Side-chain replacements in a nanobody against a CHC2 zinc finger domain

The site on this target, a CHC2 zinc finger domain-containing protein from Bacteroidaceae, mixes aromatic rings with lysines, glutamates and neutral polar groups. A binder must cover the rings without burying the neighbouring polar groups unpaired. All structures and outcomes here are computed predictions, untested by experiment.

Target sequence: MNIETAKQINLADYLHSLGYSPVKQQGINLWYKSPLREETEASFKVNTERNQWYDFGLGKGGGIIELAAHLYATDHVPYLLERIAEQTPHVHPVSFFYGTHALPISIC

Starting nanobody sequence: EVQLVESGGGLVQAGGSLRLSCVASGIIASDDVLAWYRQPPGNERDWVATIQGKDTRYADSVKGRFTVSRDNAKNTLYLQMNSLEPEDTATYYCWDDENRIWGQGTLVTVSS

Co-folded model of the target and the binder:
Amino acid sequence: MNIETAKQINLADYLHSLGYSPVKQQGINLWYKSPLREETEASFKVNTERNQWYDFGLGKGGGIIELAAHLYATDHVPYLLERIAEQTPHVHPVSFFYGTHALPISIC
Amino acid sequence: EVQLVESGGGLVQAGGSLRLSCVASGIIASDDVLAWYRQPPGNERDWVATIQGKDTRYADSVKGRFTVSRDNAKNTLYLQMNSLEPEDTATYYCWDDENRIWGQGTLVTVSS
């Protein structure tokens, strides 16, 4: 997976694959309880047009790679791309050969 | 381009109230996400409140005491601060999430 392919992954779908669901939608914005910290207010926002997030409590935002950097506590981009690909196999060229649509290199 | 100017800061006794204003020099869409942050002396900038349309969100430390609002006709964001405590002493900044710009800040000092 390269950076441009990763940036096409829908942030809300990625968050859903990690077990996070929005608590509210307002127009193009999805509001979540932050996956990056403990909070009682849903102050983490995904802009679905820009495919970008912003955590108001942290004062930080970005795209999927920046989100993964916070989740895995590293800025090592090749590592982050691998973690993203492992969690979102259905956003690669589709393969259904392993029950979970995981491996596009299947013999089909 | 949009610029943000805060005002209304000053010195106030504990238990008092202040209303901060943040005036935008350009057009801000009515559904833009706007926020207040504060930076206590010698500390990092902390989130205070966020508004989108009529929906508001608050940091736990200010919930019930502070109210964020906006006047779209005046391109102005407000923060009504009640029951002020010395811990509320900070420079207060407004933030426009769509344009990713900060205001210049307004100092609030709460004395005991």

Numbering is sequential along each chain and follows no antibody scheme. Every replacement is in the binder, and target residues are identified as such. Initially, binder Val33, Ala35, Tyr37, Trp47, Thr50 and Asp97 surround target Phe56, while CDR2 meets target Lys24, Gln26 and Trp31. Each variant is built on, and compared with, the running best, beginning with the starting nanobody.

1. With Arg57→Phe in CDR2 and Asp97→Phe in CDR3, predicted affinity falls. Arg57 originally lies against target Trp31 and hydrogen-bonds to target Gln26 and the Ala42 backbone, while Asp97 pairs with target Lys45. Phenylalanine can supply none of these polar bonds, but the variant has no reliable pose from which to confirm a cause. The starting design stays.

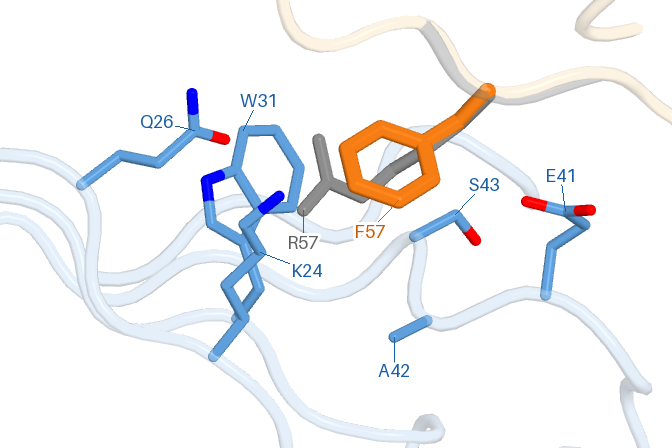
Arg57→Phe laid onto the earlier pose near target Gln26, Trp31 and Ala42, with the old side chain gray, the new one orange and target residues blue. In every panel, a dashed line is a polar contact in that particular model; a bond that most other predictions lack is treated as absent in the text.

2. Ala35→Met in CDR1, Arg57→Val and Arg100→Gly in CDR3 are together disfavored by the calculation. Methionine might crowd target Phe56, and valine lacks the reach of Arg57. Glycine removes a positive charge near target Arg50, which should in principle help. The binding mode is too uncertain to separate these effects, and none is kept.

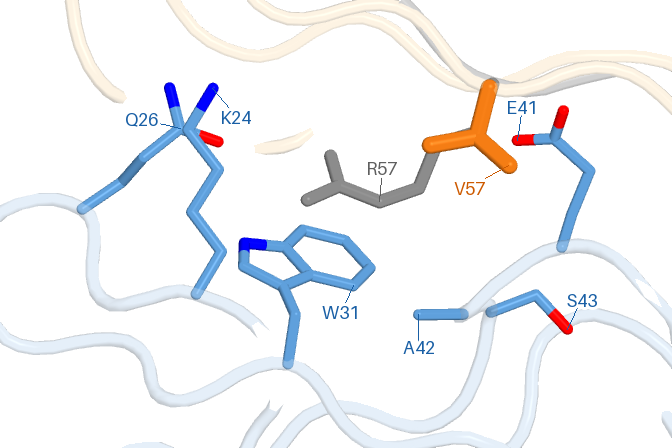
Arg57→Val laid onto the earlier pose near target Gln26, Trp31 and Ala42.

3. Asp55→Tyr in CDR2, Arg57→Met and Asp97→Tyr make the modelled interaction stronger. Tyr55 gives up a salt bridge to target Lys24 but rests against that residue and Trp31. Met57 packs against target Trp31 and Ala42 without arginine's hydrogen bonds. Tyr97 trades the salt bridge to target Lys45 for a hydrogen bond and lies against target Lys45, Tyr54 and Phe56, the last now also met by binder Trp95. Covering nonpolar surface seems to outweigh the lost ion pairs, although no single replacement can be credited. This becomes the running best.

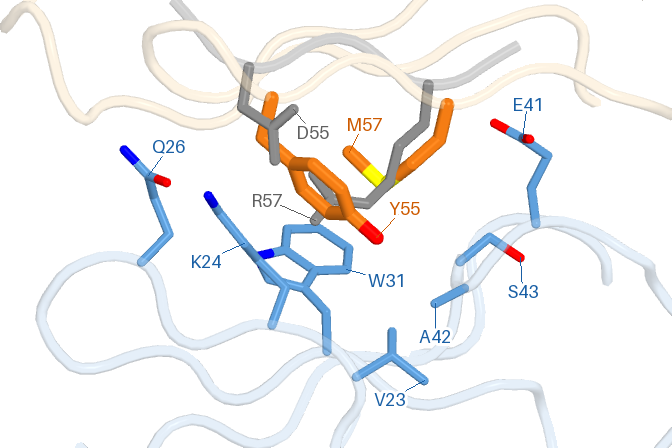
Arg57→Met and Asp55→Tyr beside target Lys24, Trp31 and Ala42.

4. Gln52→Asp in CDR2 is predicted to be helpful. Aspartate keeps the hydrogen bonds to target Asn29 and Trp31 and the packing against target Gln26 and Trp31, losing only a bond to the Gln26 backbone. A short, charged acceptor may hold the remaining bonds more firmly than a flexible amide does. Asp52 is carried forward.

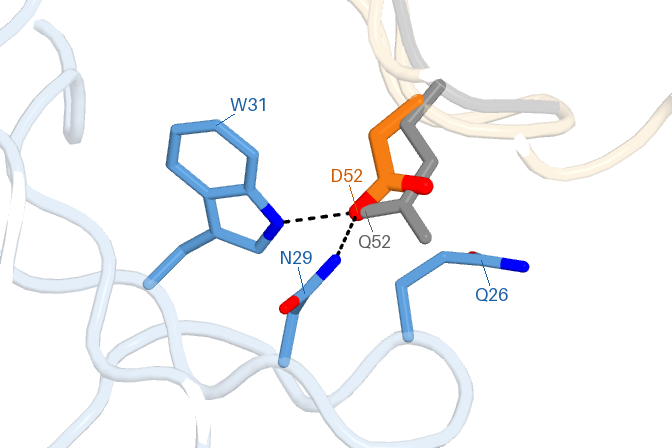
Gln52→Asp beside target Gln26, Asn29 and Trp31.

5. For Tyr58→Lys in CDR2 with Arg100→His, predicted affinity rises sharply. Position 58 keeps its backbone hydrogen bond to target Glu41, and position 100 has no persistent contact before or after. Binder Met57 now reaches target Ser43, and binder Lys63 bonds to target Thr40. A positive charge may suit this acidic loop, but the contacts do not explain so large a gain. Both replacements are kept.

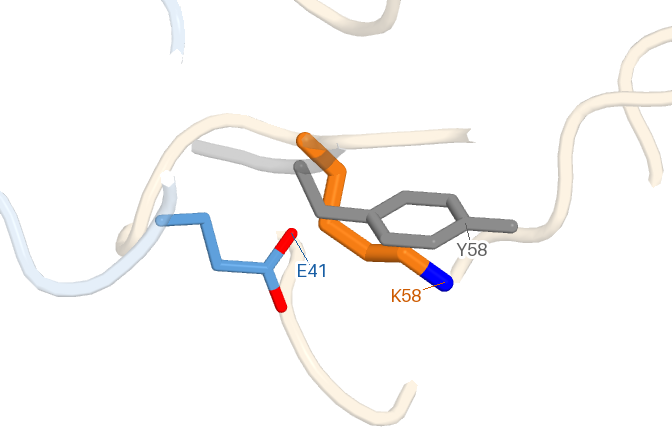
Tyr58→Lys beside target Glu41.

6. Gly53→Ser in CDR2 with Tyr97→Asp is expected to give a weaker binder. Position 53 only grazes target Gln26 in either form. Asp97 restores the salt bridge to target Lys45 and still touches Phe56, but the ring's packing against target Lys45 and Tyr54 disappears. Binder Asp60 also loses contacts with target Thr40. The ion pair appears not to repay these losses, and the running best stands.

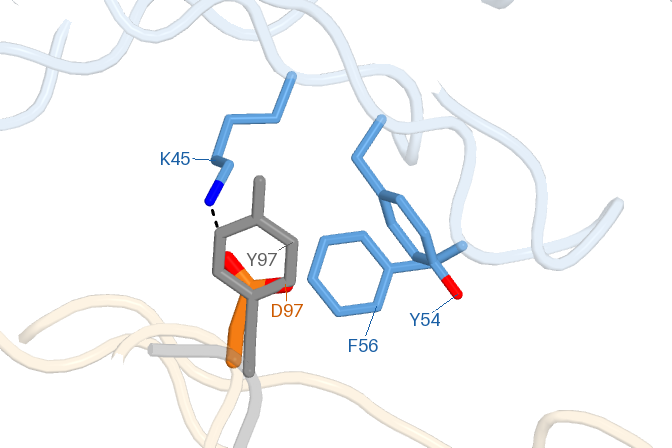
Tyr97→Asp beside target Lys45, Tyr54 and Phe56.

7. The modelled interaction gets weaker with Val33→Glu in CDR1 and Thr50→Val in CDR2. Glu33 pairs with target Lys45 and hydrogen-bonds to target Asn29, but abandons the Trp31 and Phe56 rings. Val50 touches both rings, whereas threonine touched only Phe56. Placing a carboxylate beside this hydrophobic patch may be the cost, though it is not tested alone. Neither replacement is retained.

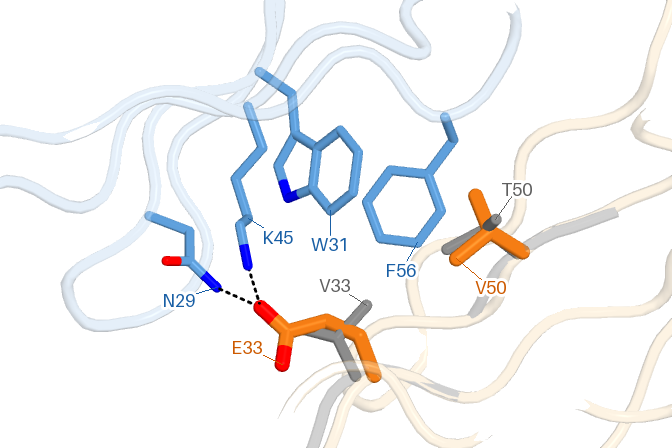
Val33→Glu and Thr50→Val among target Asn29, Trp31, Lys45 and Phe56.

8. The calculation disfavors Asp52→Glu combined with Tyr97→Glu. Glu52 preserves the bonds to target Asn29 and Trp31 and adds one through its backbone to target Gln26. Glu97, like aspartate, forms a salt bridge with target Lys45 but no longer covers that residue or target Tyr54. This lost packing is the more visible defect, and the variant is set aside.

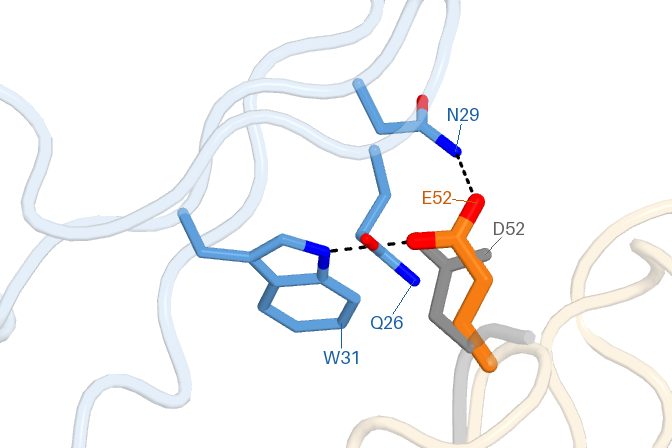
Asp52→Glu beside target Gln26, Asn29 and Trp31.

9. Thr50→Ser with Tyr97→Arg is predicted to be very harmful. No dependable pose emerges, so the explanation is tentative. Serine removes a methyl group beside target Phe56, and arginine puts a positive charge where tyrosine lay against target Lys45. The running best is unchanged.

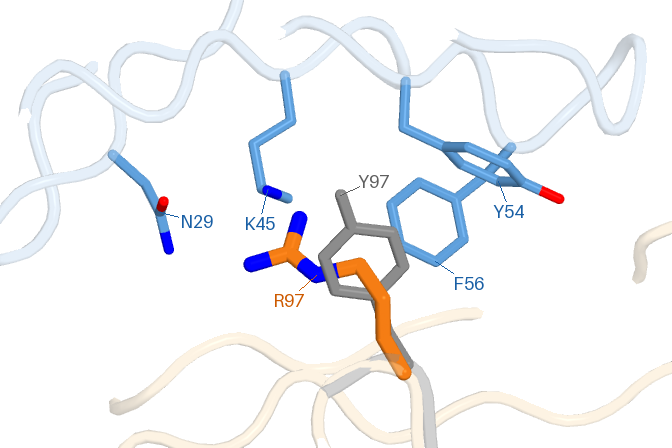
Tyr97→Arg laid onto the earlier pose near target Lys45, Tyr54 and Phe56.

10. Predicted affinity falls with Met57→Asn and Tyr97→Asp. Asn57 hydrogen-bonds to the backbone of target Ala42 but loses methionine's packing against target Trp31, Ala42 and Ser43. Asp97 again pairs with target Lys45, and binder Trp95 loses contact with target Tyr54 and Phe56. Polar bonds seem a poor exchange for nonpolar cover here, and both replacements are dropped.

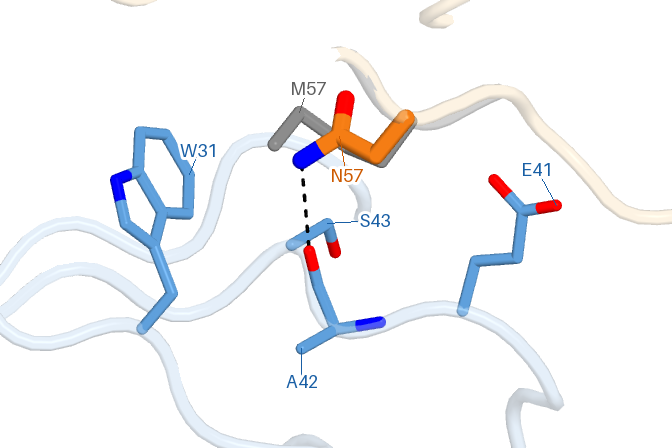
Met57→Asn beside target Trp31, Ala42 and Ser43.

11. Thr50→Asp with Lys54→Arg in CDR2 is expected to make a much weaker binder. The variant cannot be placed with confidence. Since binder Lys54 only brushes target Gln26, the likelier cause is the new charge at position 50, which would face the ring of target Phe56. Neither is adopted.

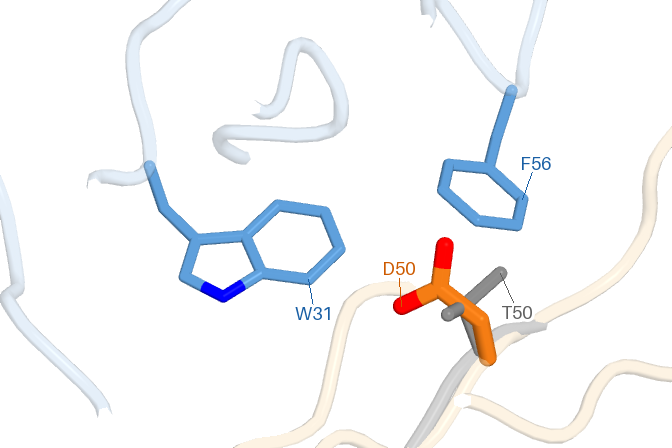
Thr50→Asp laid onto the earlier pose near target Trp31 and Phe56.

12. Gly53→Thr with Tyr97→Asp weakens the modelled interaction. Thr53 remains marginal to target Gln26, Asp97 repeats its exchange of packing for a salt bridge, and binder Asp60 again loses contacts with target Thr40. The recurrence points to position 97, although losing glycine's backbone freedom could also contribute. The running best holds.

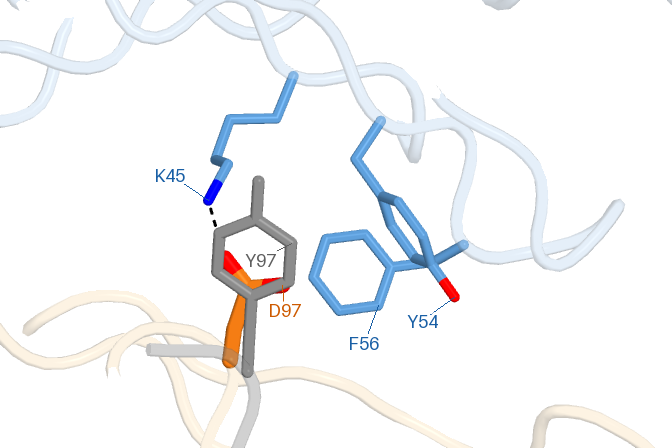
Tyr97→Asp beside target Lys45, Tyr54 and Phe56.

13. Lys54→Gly with Lys58→Arg is favored by the calculation. Position 54 remains at the fringe of target Gln26. Arg58 keeps the backbone bond to target Glu41 and now also lies against that residue and forms a salt bridge with it. The longer reach of arginine plausibly explains the gain, though an effect of glycine on the loop cannot be excluded. This is the new running best.

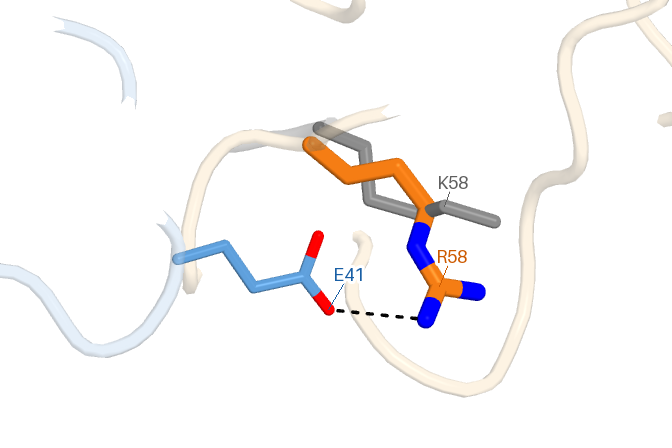
Lys58→Arg beside target Glu41.

14. Tyr55→Phe is predicted to be harmless, with essentially no change. Phenylalanine packs against target Lys24 and Trp31 as tyrosine does, suggesting that the hydroxyl contributes little. The running best keeps Tyr55.

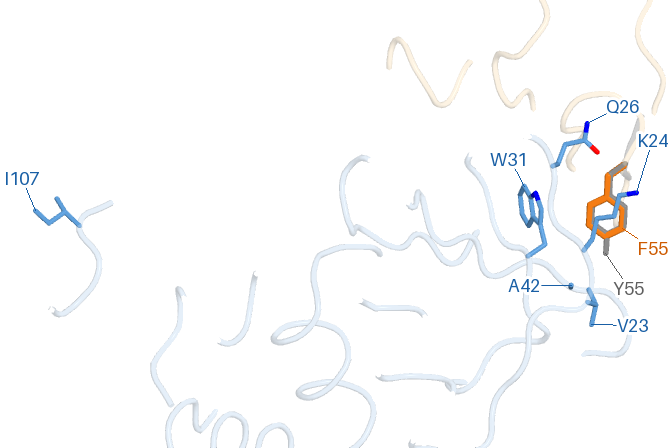
Tyr55→Phe beside target Lys24 and Trp31.

15. Tyr55→Gln lowers predicted affinity. Glutamine still touches target Lys24 but leaves Trp31, and binder Arg58 loses its salt bridge to target Glu41. New backbone bonds from binder Gly54 and Thr56 to target Gln26 and Lys24, respectively, do not compensate. Together with variant 14, this implies that the ring is what matters at position 55, and Tyr55 stays.

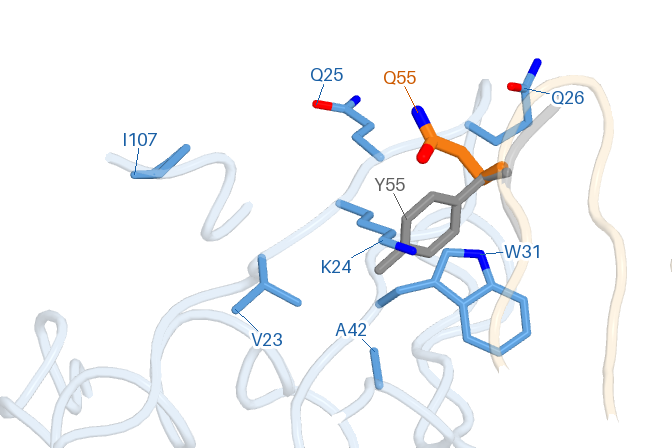
Tyr55→Gln beside target Lys24, Gln26 and Trp31.

16. Val33→Ala with Thr56→Asn in CDR2 is predicted to be harmful. Alanine still meets target Phe56 but no longer reaches Trp31, and Asn56 loses threonine's faint contact with target Glu41. Binder Asp52 also loses its hydrogen bonds to target Asn29 and Trp31, so valine's bulk may help to seat the neighbouring polar contacts. The pair is discarded.

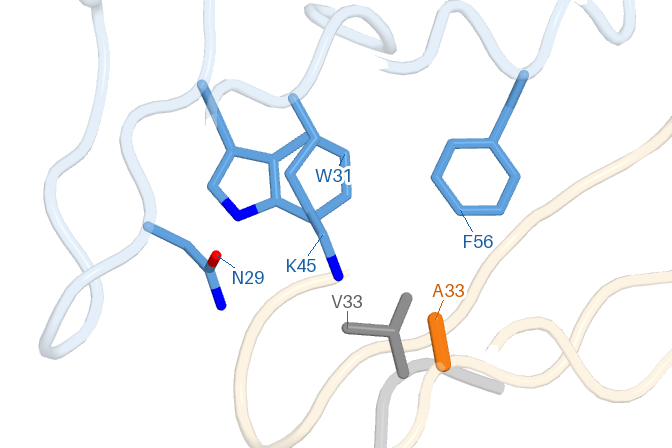
Val33→Ala beside target Asn29, Trp31 and Phe56.

17. With Asp52→Gln, Tyr55→Asp and Met57→Lys, the modelled interaction gets far weaker. No trustworthy pose is found. All three positions previously contact target Trp31, and substituting charges for the ring and the methionine probably strips away much of its cover. The running best is retained.

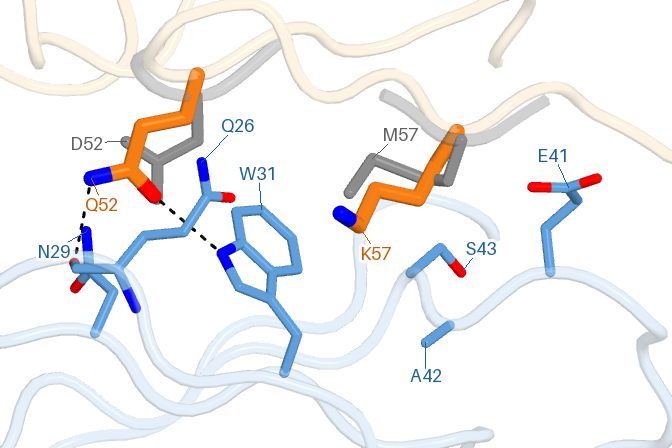
Asp52→Gln and Met57→Lys laid onto the earlier pose near target Gln26, Asn29, Trp31 and Ala42.

The best design overall is variant 13, which has a confidently modelled interface and is expected to be a much stronger binder than the starting nanobody. Relative to the start, it carries Gln52→Asp, Lys54→Gly, Asp55→Tyr, Arg57→Met, Tyr58→Arg, Asp97→Tyr and Arg100→His.

Final nanobody sequence: EVQLVESGGGLVQAGGSLRLSCVASGIIASDDVLAWYRQPPGNERDWVATIDGGYTMRADSVKGRFTVSRDNAKNTLYLQMNSLEPEDTATYYCWDYENHIWGQGTLVTVSS

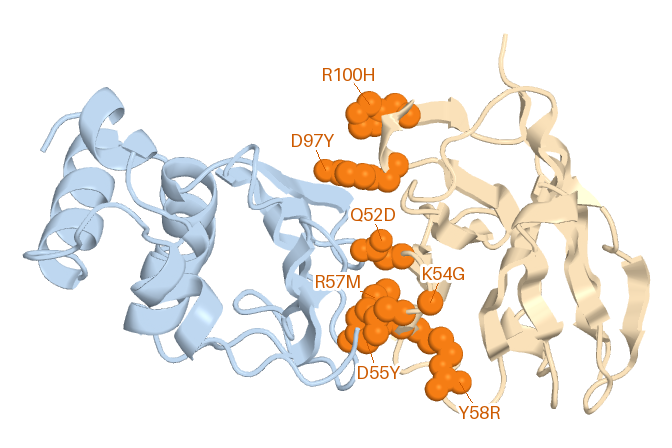
The whole final complex, with the target pale blue, the binder pale orange and side chains that differ from the start as orange spheres.

The predictions favor a binder that covers target Trp31, Tyr54 and Phe56 with uncharged side chains. Binder Val33, Ala35, Trp47, Thr50, Trp95 and Tyr97 enclose target Phe56, and binder Tyr37 bonds to its backbone. Tyr97 also spans target Lys45 and Tyr54. Against target Trp31, the preferred binder residues are valine at 33, an aromatic ring at 55 and a flexible, nonpolar methionine at 57.

Charge is favored at particular flanking positions. Binder Asp52 accepts hydrogen bonds from target Asn29 and Trp31, Arg58 pairs with target Glu41, and the unchanged framework residues Asp60 and Lys63 hold the loop around target Thr40.

The calculations argue against trading packing at binder positions 33 or 97 for a salt bridge to target Lys45. They also disfavor charge at 50, arginine at 97, smaller side chains at 33 or 50, and polar residues in place of Tyr55 or Met57. Only positions 52 and 55 are tested by single replacements, so the other preferences are inferences from combined changes.